Biochemist: One glutamate stands out on a helix of our target, a bacterial PqqD family protein, where an arginine, a leucine and a tyrosine of the starting antibody Fv converge.

The target is: MAILPMPQTALVLVADVSVIFRSDANGGGVLYHPGSDRAYSVNQLGASIWMLLRKEISSGEIISQMQASLSPDNPPSLREDVEAFLASLVENELAHASE

The starting Fv, numbered sequentially along each chain, is: VH: QVQLVQSGAEVKKPGSSVKVSCKASGGTFSRSVIGWVRQAPGQGLEWVGSVRVIRGYTNYARKFQGRVTITADKSSNIAYMELTSLRFEDTAVYYCARYAKPDDDGRQLRPGGGMDVWGQGTTVTVSS VL: QSALTQPPSASGSPGQSVTISCTGTYNDGEFLHAVSWYQQHAGKVPKLMIFEVNKRPSGVPDRFSGSKSGNTASLTVSGLQAEDEADYYCSSARVLYSIAVFGGGTKLTVL

Structural biologist: All structures here are predicted, and each replacement's effect is inferred from a computed assessment of the interface, not measured.

Biochemist: What does VL Y26→P/V95→I do?

Structural biologist: VL Y26 has no persistent contact, and VL V95 grazes target A87. The candidate is inferior by the score to the start, our baseline. It has no reliable pose, so contacts cannot explain why.

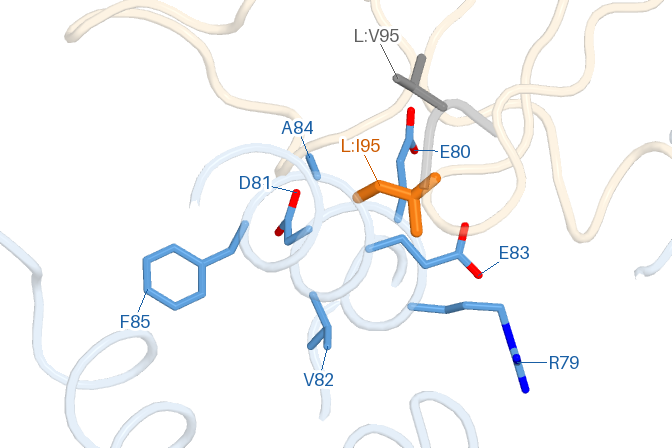
VL V95→I is overlaid on the earlier pose near target E83 and A84, with the old side chain gray, the new orange and the target blue. Each close-up shows one of several predicted models, with close polar atoms joined by dashes; the text follows the consensus of the predictions, so the two can differ.

Biochemist: And VL R94→S/Y97→R?

Structural biologist: VL R94 forms a salt bridge with target E83, close to target R79. VL Y97 lies against target P7, L11 and E83 and hydrogen-bonds to target S59. The pair is predicted to be deleterious. Its placement is uncertain, but losing either the charge pairing or the ring could be responsible.

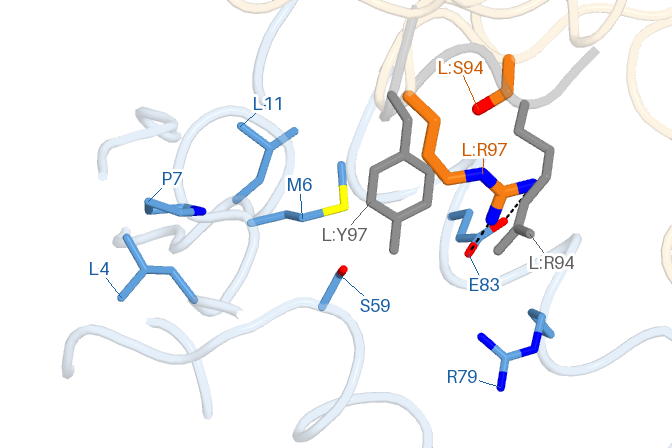
VL R94→S/Y97→R is shown with target P7, S59 and E83.

Biochemist: What about VH G112→S with VL F31→Y?

Structural biologist: Neither original residue holds a steady contact. This candidate is far superior by the score and becomes the baseline. VH S112 hydrogen-bonds to target E91, and VL Y31 brushes target L4 and P76. Elsewhere, VH R107 pairs backbones with target S41, and VL H33 meets target L4. Serine may both satisfy the carboxylate and steady a flexible loop, though neither replacement can be credited alone.

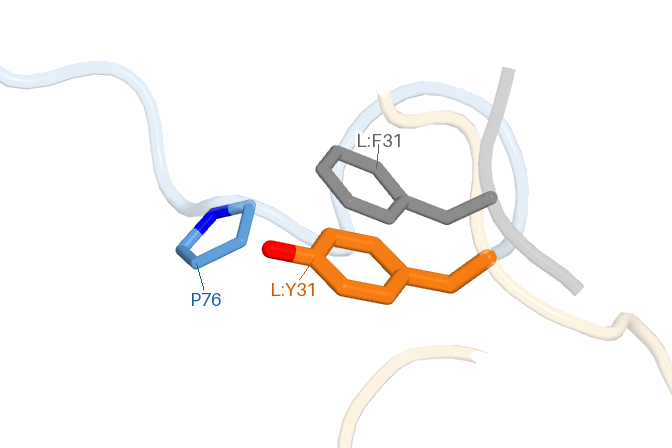
VL F31→Y is shown with target P76.

Biochemist: How does VL A100→M fare?

Structural biologist: This CDR-L3 alanine only skims target P5. Methionine is strongly disfavored by the calculation, with no dependable pose. There may be too little room for a long side chain.

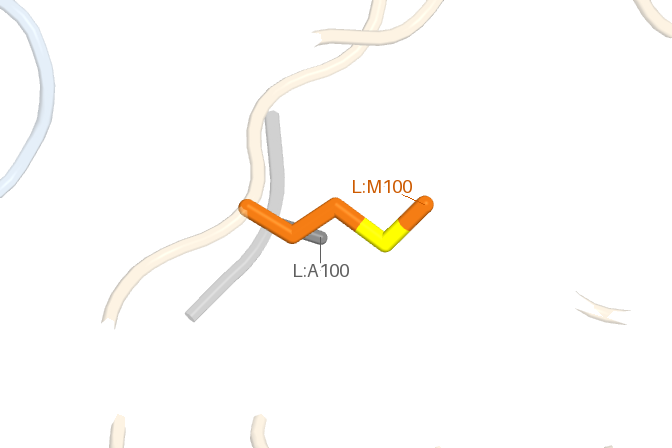
VL A100→M is overlaid on the earlier pose, with no target residue close enough to draw.

Biochemist: And VH Y57→L, in CDR-H2?

Structural biologist: The tyrosine rests on target L11 and E99. The candidate is expected to be a much stronger binder, and the leucine is carried forward. It now meets target A97, while VH N59 loses its hydrogen bond to target Q8, VH P111 eases off target A84, and VL H33 leaves target L4. A smaller side chain may settle better here, although the contacts hardly explain so large a gain.

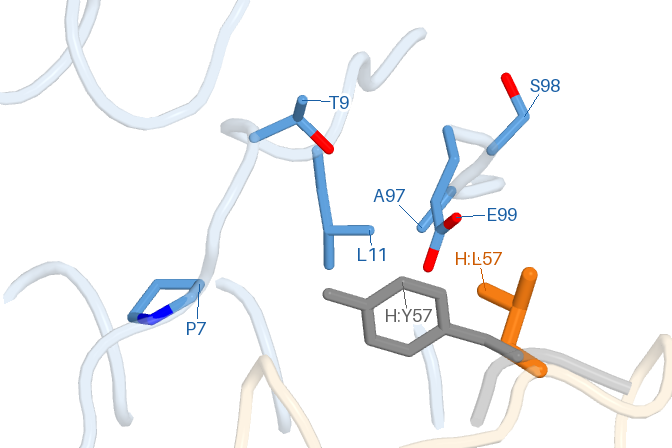
VH Y57→L is shown with target L11, A97 and E99.

Biochemist: What follows from VL S92→V/I99→L?

Structural biologist: VL S92 grazes target L4, and VL I99 sits against target P5 and P7. The pair is far inferior by the score. Those contacts persist and VH P111 regains target A84, but VL K68 loses its salt bridge to target E80. Altered branching in CDR-L3 may disturb interactions farther away.

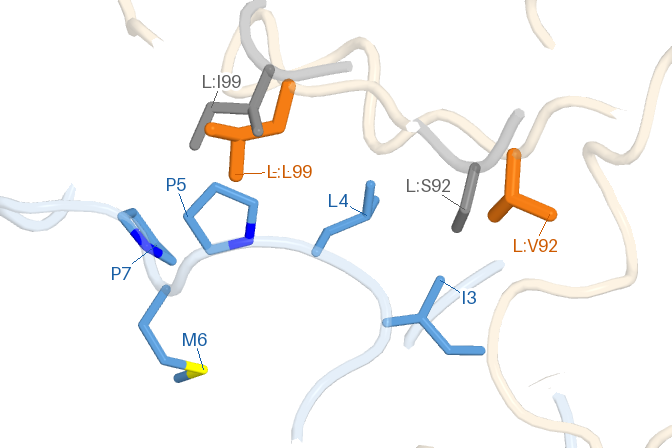
VL S92→V/I99→L is shown with target L4, P5 and P7.

Biochemist: What about VL Y26→I?

Structural biologist: In the present baseline, this CDR-L1 tyrosine lies against target L4 and M6. The candidate is less likely to bind, by the model. Isoleucine holds no steady contact, although VH P111 regains target A84. Hydrophobicity seems insufficient without the ring's reach.

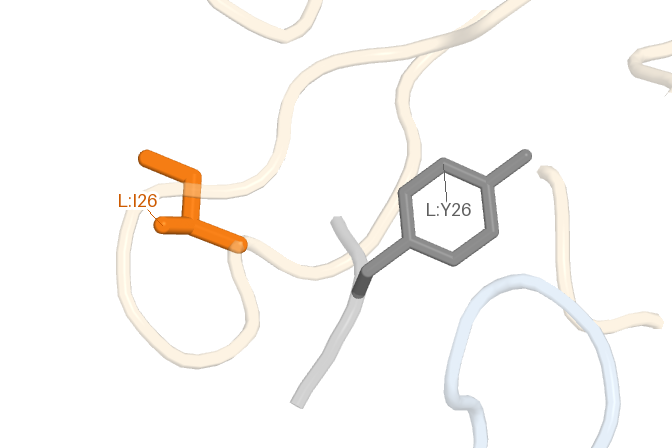
VL Y26→I is shown with the old binder overlaid on the new pose and no target residue nearby.

Biochemist: And VL Y97→S?

Structural biologist: The tyrosine covers target P7, L11 and E83 and hydrogen-bonds to target S59. Serine is predicted to be strongly deleterious, leaving no trustworthy pose. It keeps a hydroxyl, but is probably too short to reach that partner or fill the ring's space.

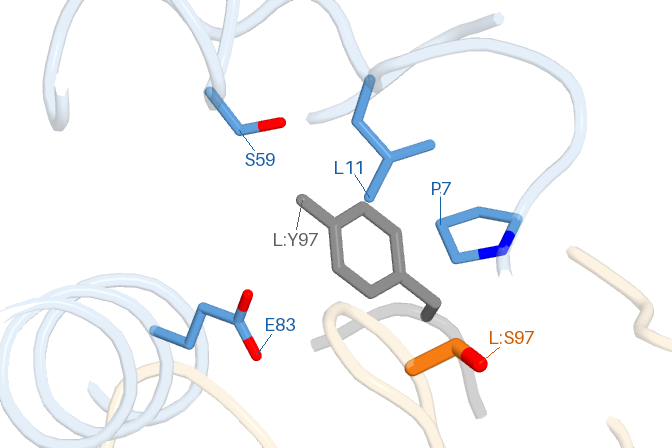
VL Y97→S is overlaid on the earlier pose near target P7, L11, S59 and E83.

Biochemist: How about VH R55→S/R107→G?

Structural biologist: VH R55 leans on target H96 and hydrogen-bonds to it, while VH R107 now just brushes target R38, A39 and Y40. The candidate is expected to be a much weaker binder and cannot be placed reliably. Lost histidine contact or a looser CDR-H3 could contribute.

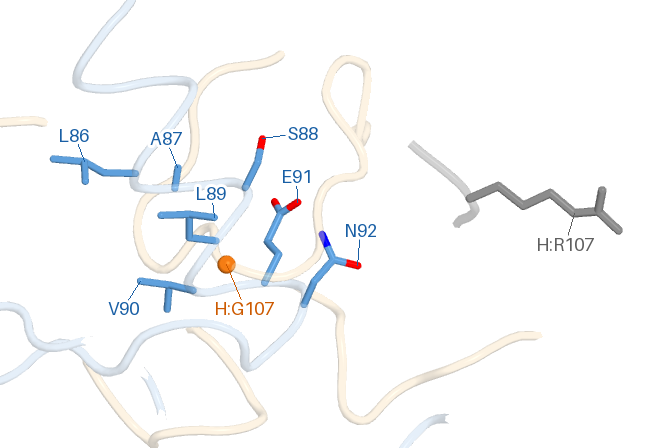
VH R107→G is overlaid on the earlier pose, with target L86 through N92.

Biochemist: What happens with VL Y26→L/L96→M?

Structural biologist: VL Y26 touches target L4 and M6, and VL L96 nestles among target L11, E83, L86 and A87. The calculation strongly disfavors the pair, and the pose is unresolved. Both new residues are hydrophobic, so shape probably matters at one or both sites.

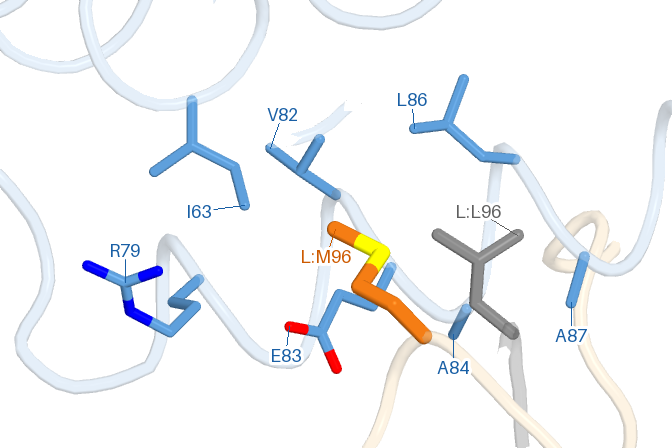
VL L96→M is overlaid on the earlier pose near target E83, L86 and A87.

Biochemist: And VL V95→A?

Structural biologist: The valine makes only glancing contact with target A87. Alanine is far inferior by the score. It keeps that light touch, while VL H33 loses target R79. The contacts explain little; perhaps valine supports the shape of CDR-L3.

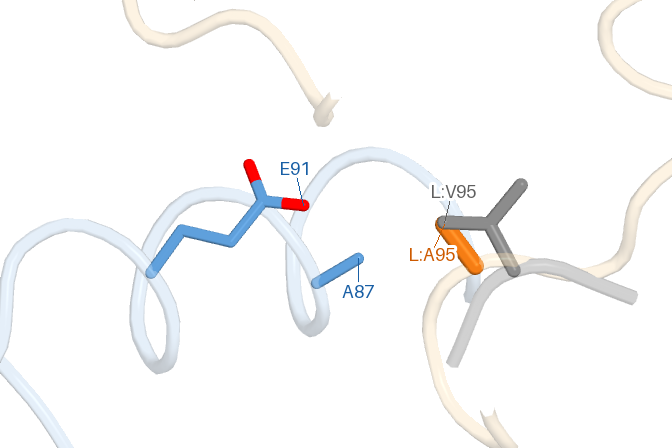
VL V95→A is shown with target A87 and E91.

Biochemist: What does VH I54→Y/R110→N do?

Structural biologist: VH I54 rests against target E93, and VH R110 has a backbone hydrogen bond to target S88. The candidate is much less likely to bind, by the model, and no clear pose emerges. Added bulk in CDR-H2 or a reshaped CDR-H3 might be responsible.

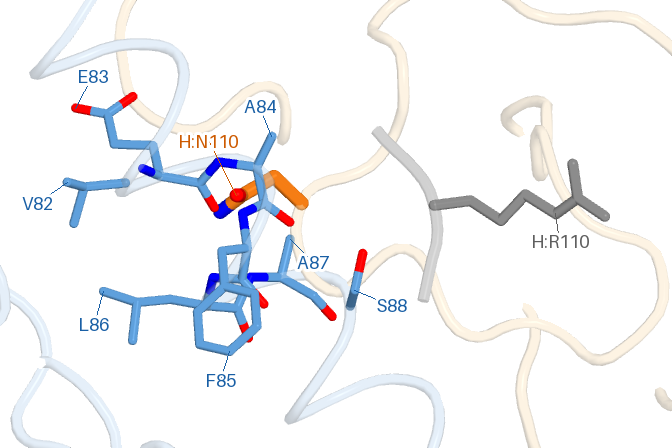
VH R110→N is overlaid on the earlier pose near target A84 and S88.

Biochemist: What about VH R52→F with VL R94→F?

Structural biologist: Both arginines form salt bridges, VH R52 with target E91 and VL R94 with target E83; the VL arginine also touches target M6. The pair is predicted to be highly deleterious. The pose is uncertain, but phenylalanine cannot pair with a carboxylate, which plausibly matters.

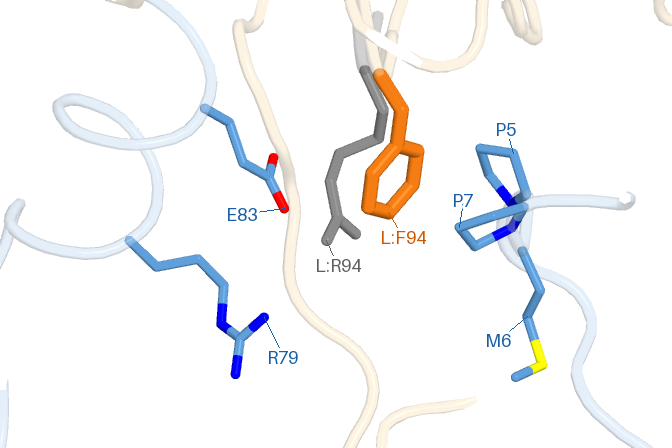
VL R94→F is shown with target M6, R79 and E83.

Biochemist: And VH P111→R with VL V101→T?

Structural biologist: VH P111 skims target A84 and S88, and VL V101 lies on target L4 and P5. The candidate is favored by the calculation and becomes the baseline. VH R111 forms a salt bridge with target D81 and rests on target A84, while VL T101 keeps target L4. VH R110 loses its bond to target S88, and VL H33 leaves target R79. The new charge pair may outweigh those losses, but the replacements are not separated.

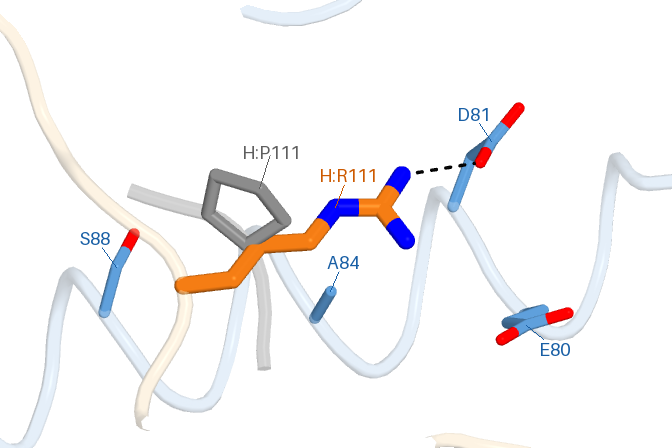
VH P111→R is shown with target D81, A84 and S88.

Biochemist: What does VH R107→G do alone?

Structural biologist: Here the arginine's backbone hydrogen-bonds to that of target S41. Glycine is far inferior by the score. It keeps no stable contact and the pose shifts, separating VH R52 from target E91, VH L57 from target S98, and VH L109 from target N92. Even a backbone bond may depend on a side chain limiting the loop's flexibility.

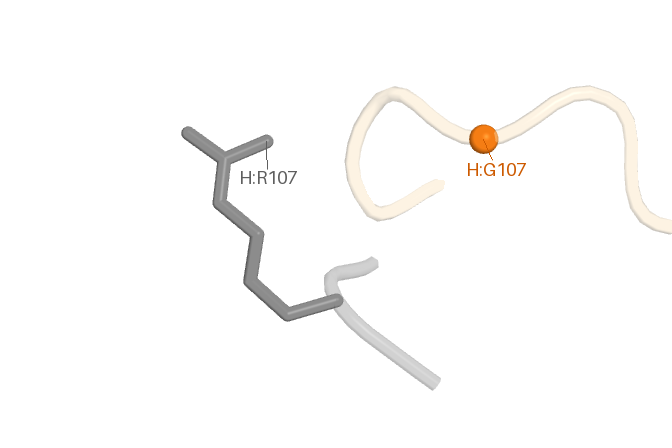
VH R107→G is shown with the old binder overlaid on the new pose and no target residue nearby.

Biochemist: How does VH I54→M/R111→V fare?

Structural biologist: VH I54 touches target E93, and VH R111 reaches over target A84 to target D81. This is expected to be a much weaker binder. Methionine retains target E93 and valine target A84, but the salt bridge disappears and VL D28 leaves target M6. The missing charge is a likely cause, though methionine may contribute.

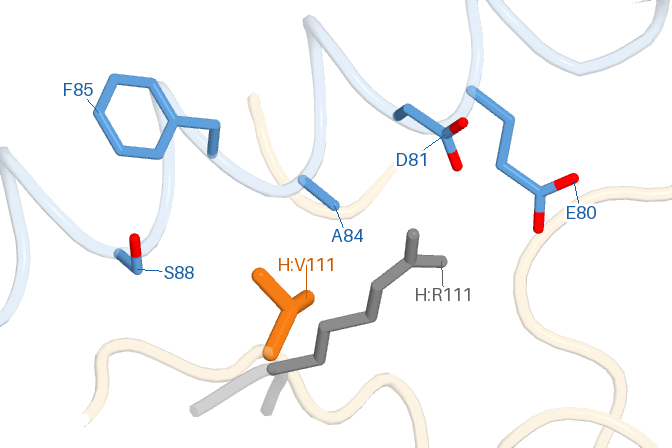
VH R111→V is shown with target D81 and A84.

Biochemist: And VH S112→T with VL T101→R?

Structural biologist: VH S112 hydrogen-bonds to target E91, and VL T101 contacts target L4. The pair is strongly disfavored by the calculation and lacks a convincing pose. An extra methyl could crowd CDR-H3, or a long charged side chain could fit poorly beside the target's leucine.

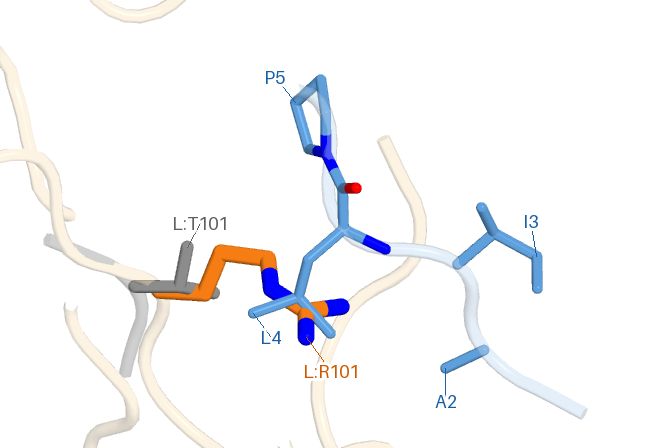
VL T101→R is overlaid on the earlier pose near target I3, L4 and P5.

Biochemist: What about VL Y26→D?

Structural biologist: The ring still lies against target L4 and M6. Aspartate is predicted to be deleterious. It makes no lasting contact, and the pose moves. VH R55 and L109 gain hydrogen bonds to target A97 and S88 respectively, and VH R110 takes over target D81 from VH R111. Meanwhile VH R107 loses target S41, and VH L109 loses target N92. Like isoleucine, aspartate probably cannot span this nonpolar patch.

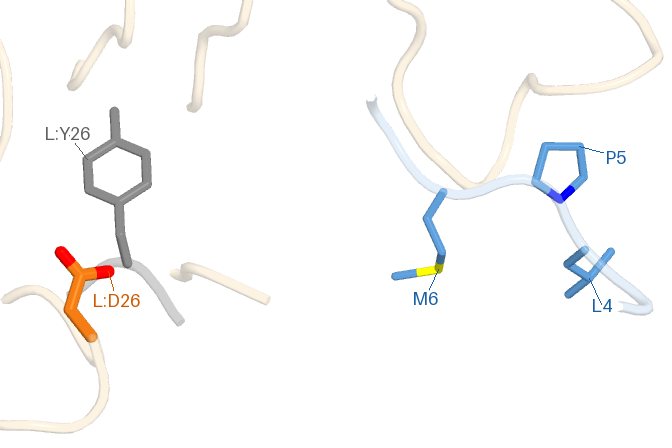
VL Y26→D is shown with target L4, P5 and M6.

Biochemist: Which design comes out best overall?

Structural biologist: The one carrying VH Y57→L/P111→R/G112→S and VL F31→Y/V101→T. It is far superior to the start by the score, and its interface is confidently predicted.

Its sequence is: VH: QVQLVQSGAEVKKPGSSVKVSCKASGGTFSRSVIGWVRQAPGQGLEWVGSVRVIRGLTNYARKFQGRVTITADKSSNIAYMELTSLRFEDTAVYYCARYAKPDDDGRQLRRSGGMDVWGQGTTVTVSS VL: QSALTQPPSASGSPGQSVTISCTGTYNDGEYLHAVSWYQQHAGKVPKLMIFEVNKRPSGVPDRFSGSKSGNTASLTVSGLQAEDEADYYCSSARVLYSIATFGGGTKLTVL

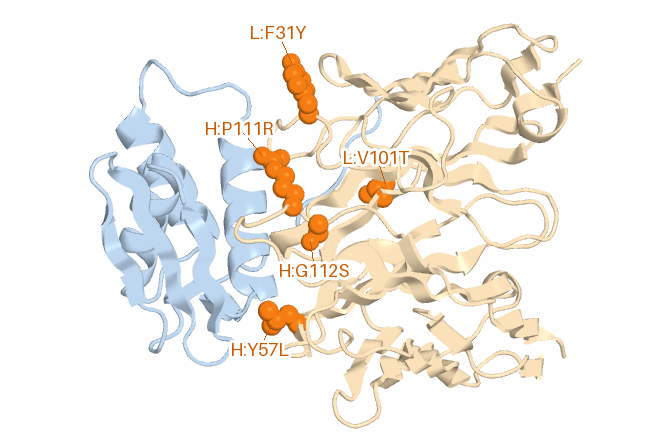
The whole final complex shows the target pale blue, the binder pale orange and the side chains that differ from the start as orange spheres.

Biochemist: So what does this target want from a binder?

Structural biologist: The predictions favor arginines facing its acidic helix: VH R111 at target D81, VL R94 at target E83, and VH R52 at target E91, joined there by the small hydroxyl of VH S112. They favor leucines on the nonpolar surfaces: VL L96 at target L11 and L86, VH L57 at target A97, and VH L109, never varied, at target Y40 and F85. Tyrosines suit VL Y26 and Y97, along the target's N-terminal stretch.

They argue against removing those rings, putting glycine at VH 107, lengthening VL A100 to methionine or trimming VL V95, even though the latter two scarcely meet the target. Removing the salt bridges also looks unfavorable, although that evidence comes from paired replacements.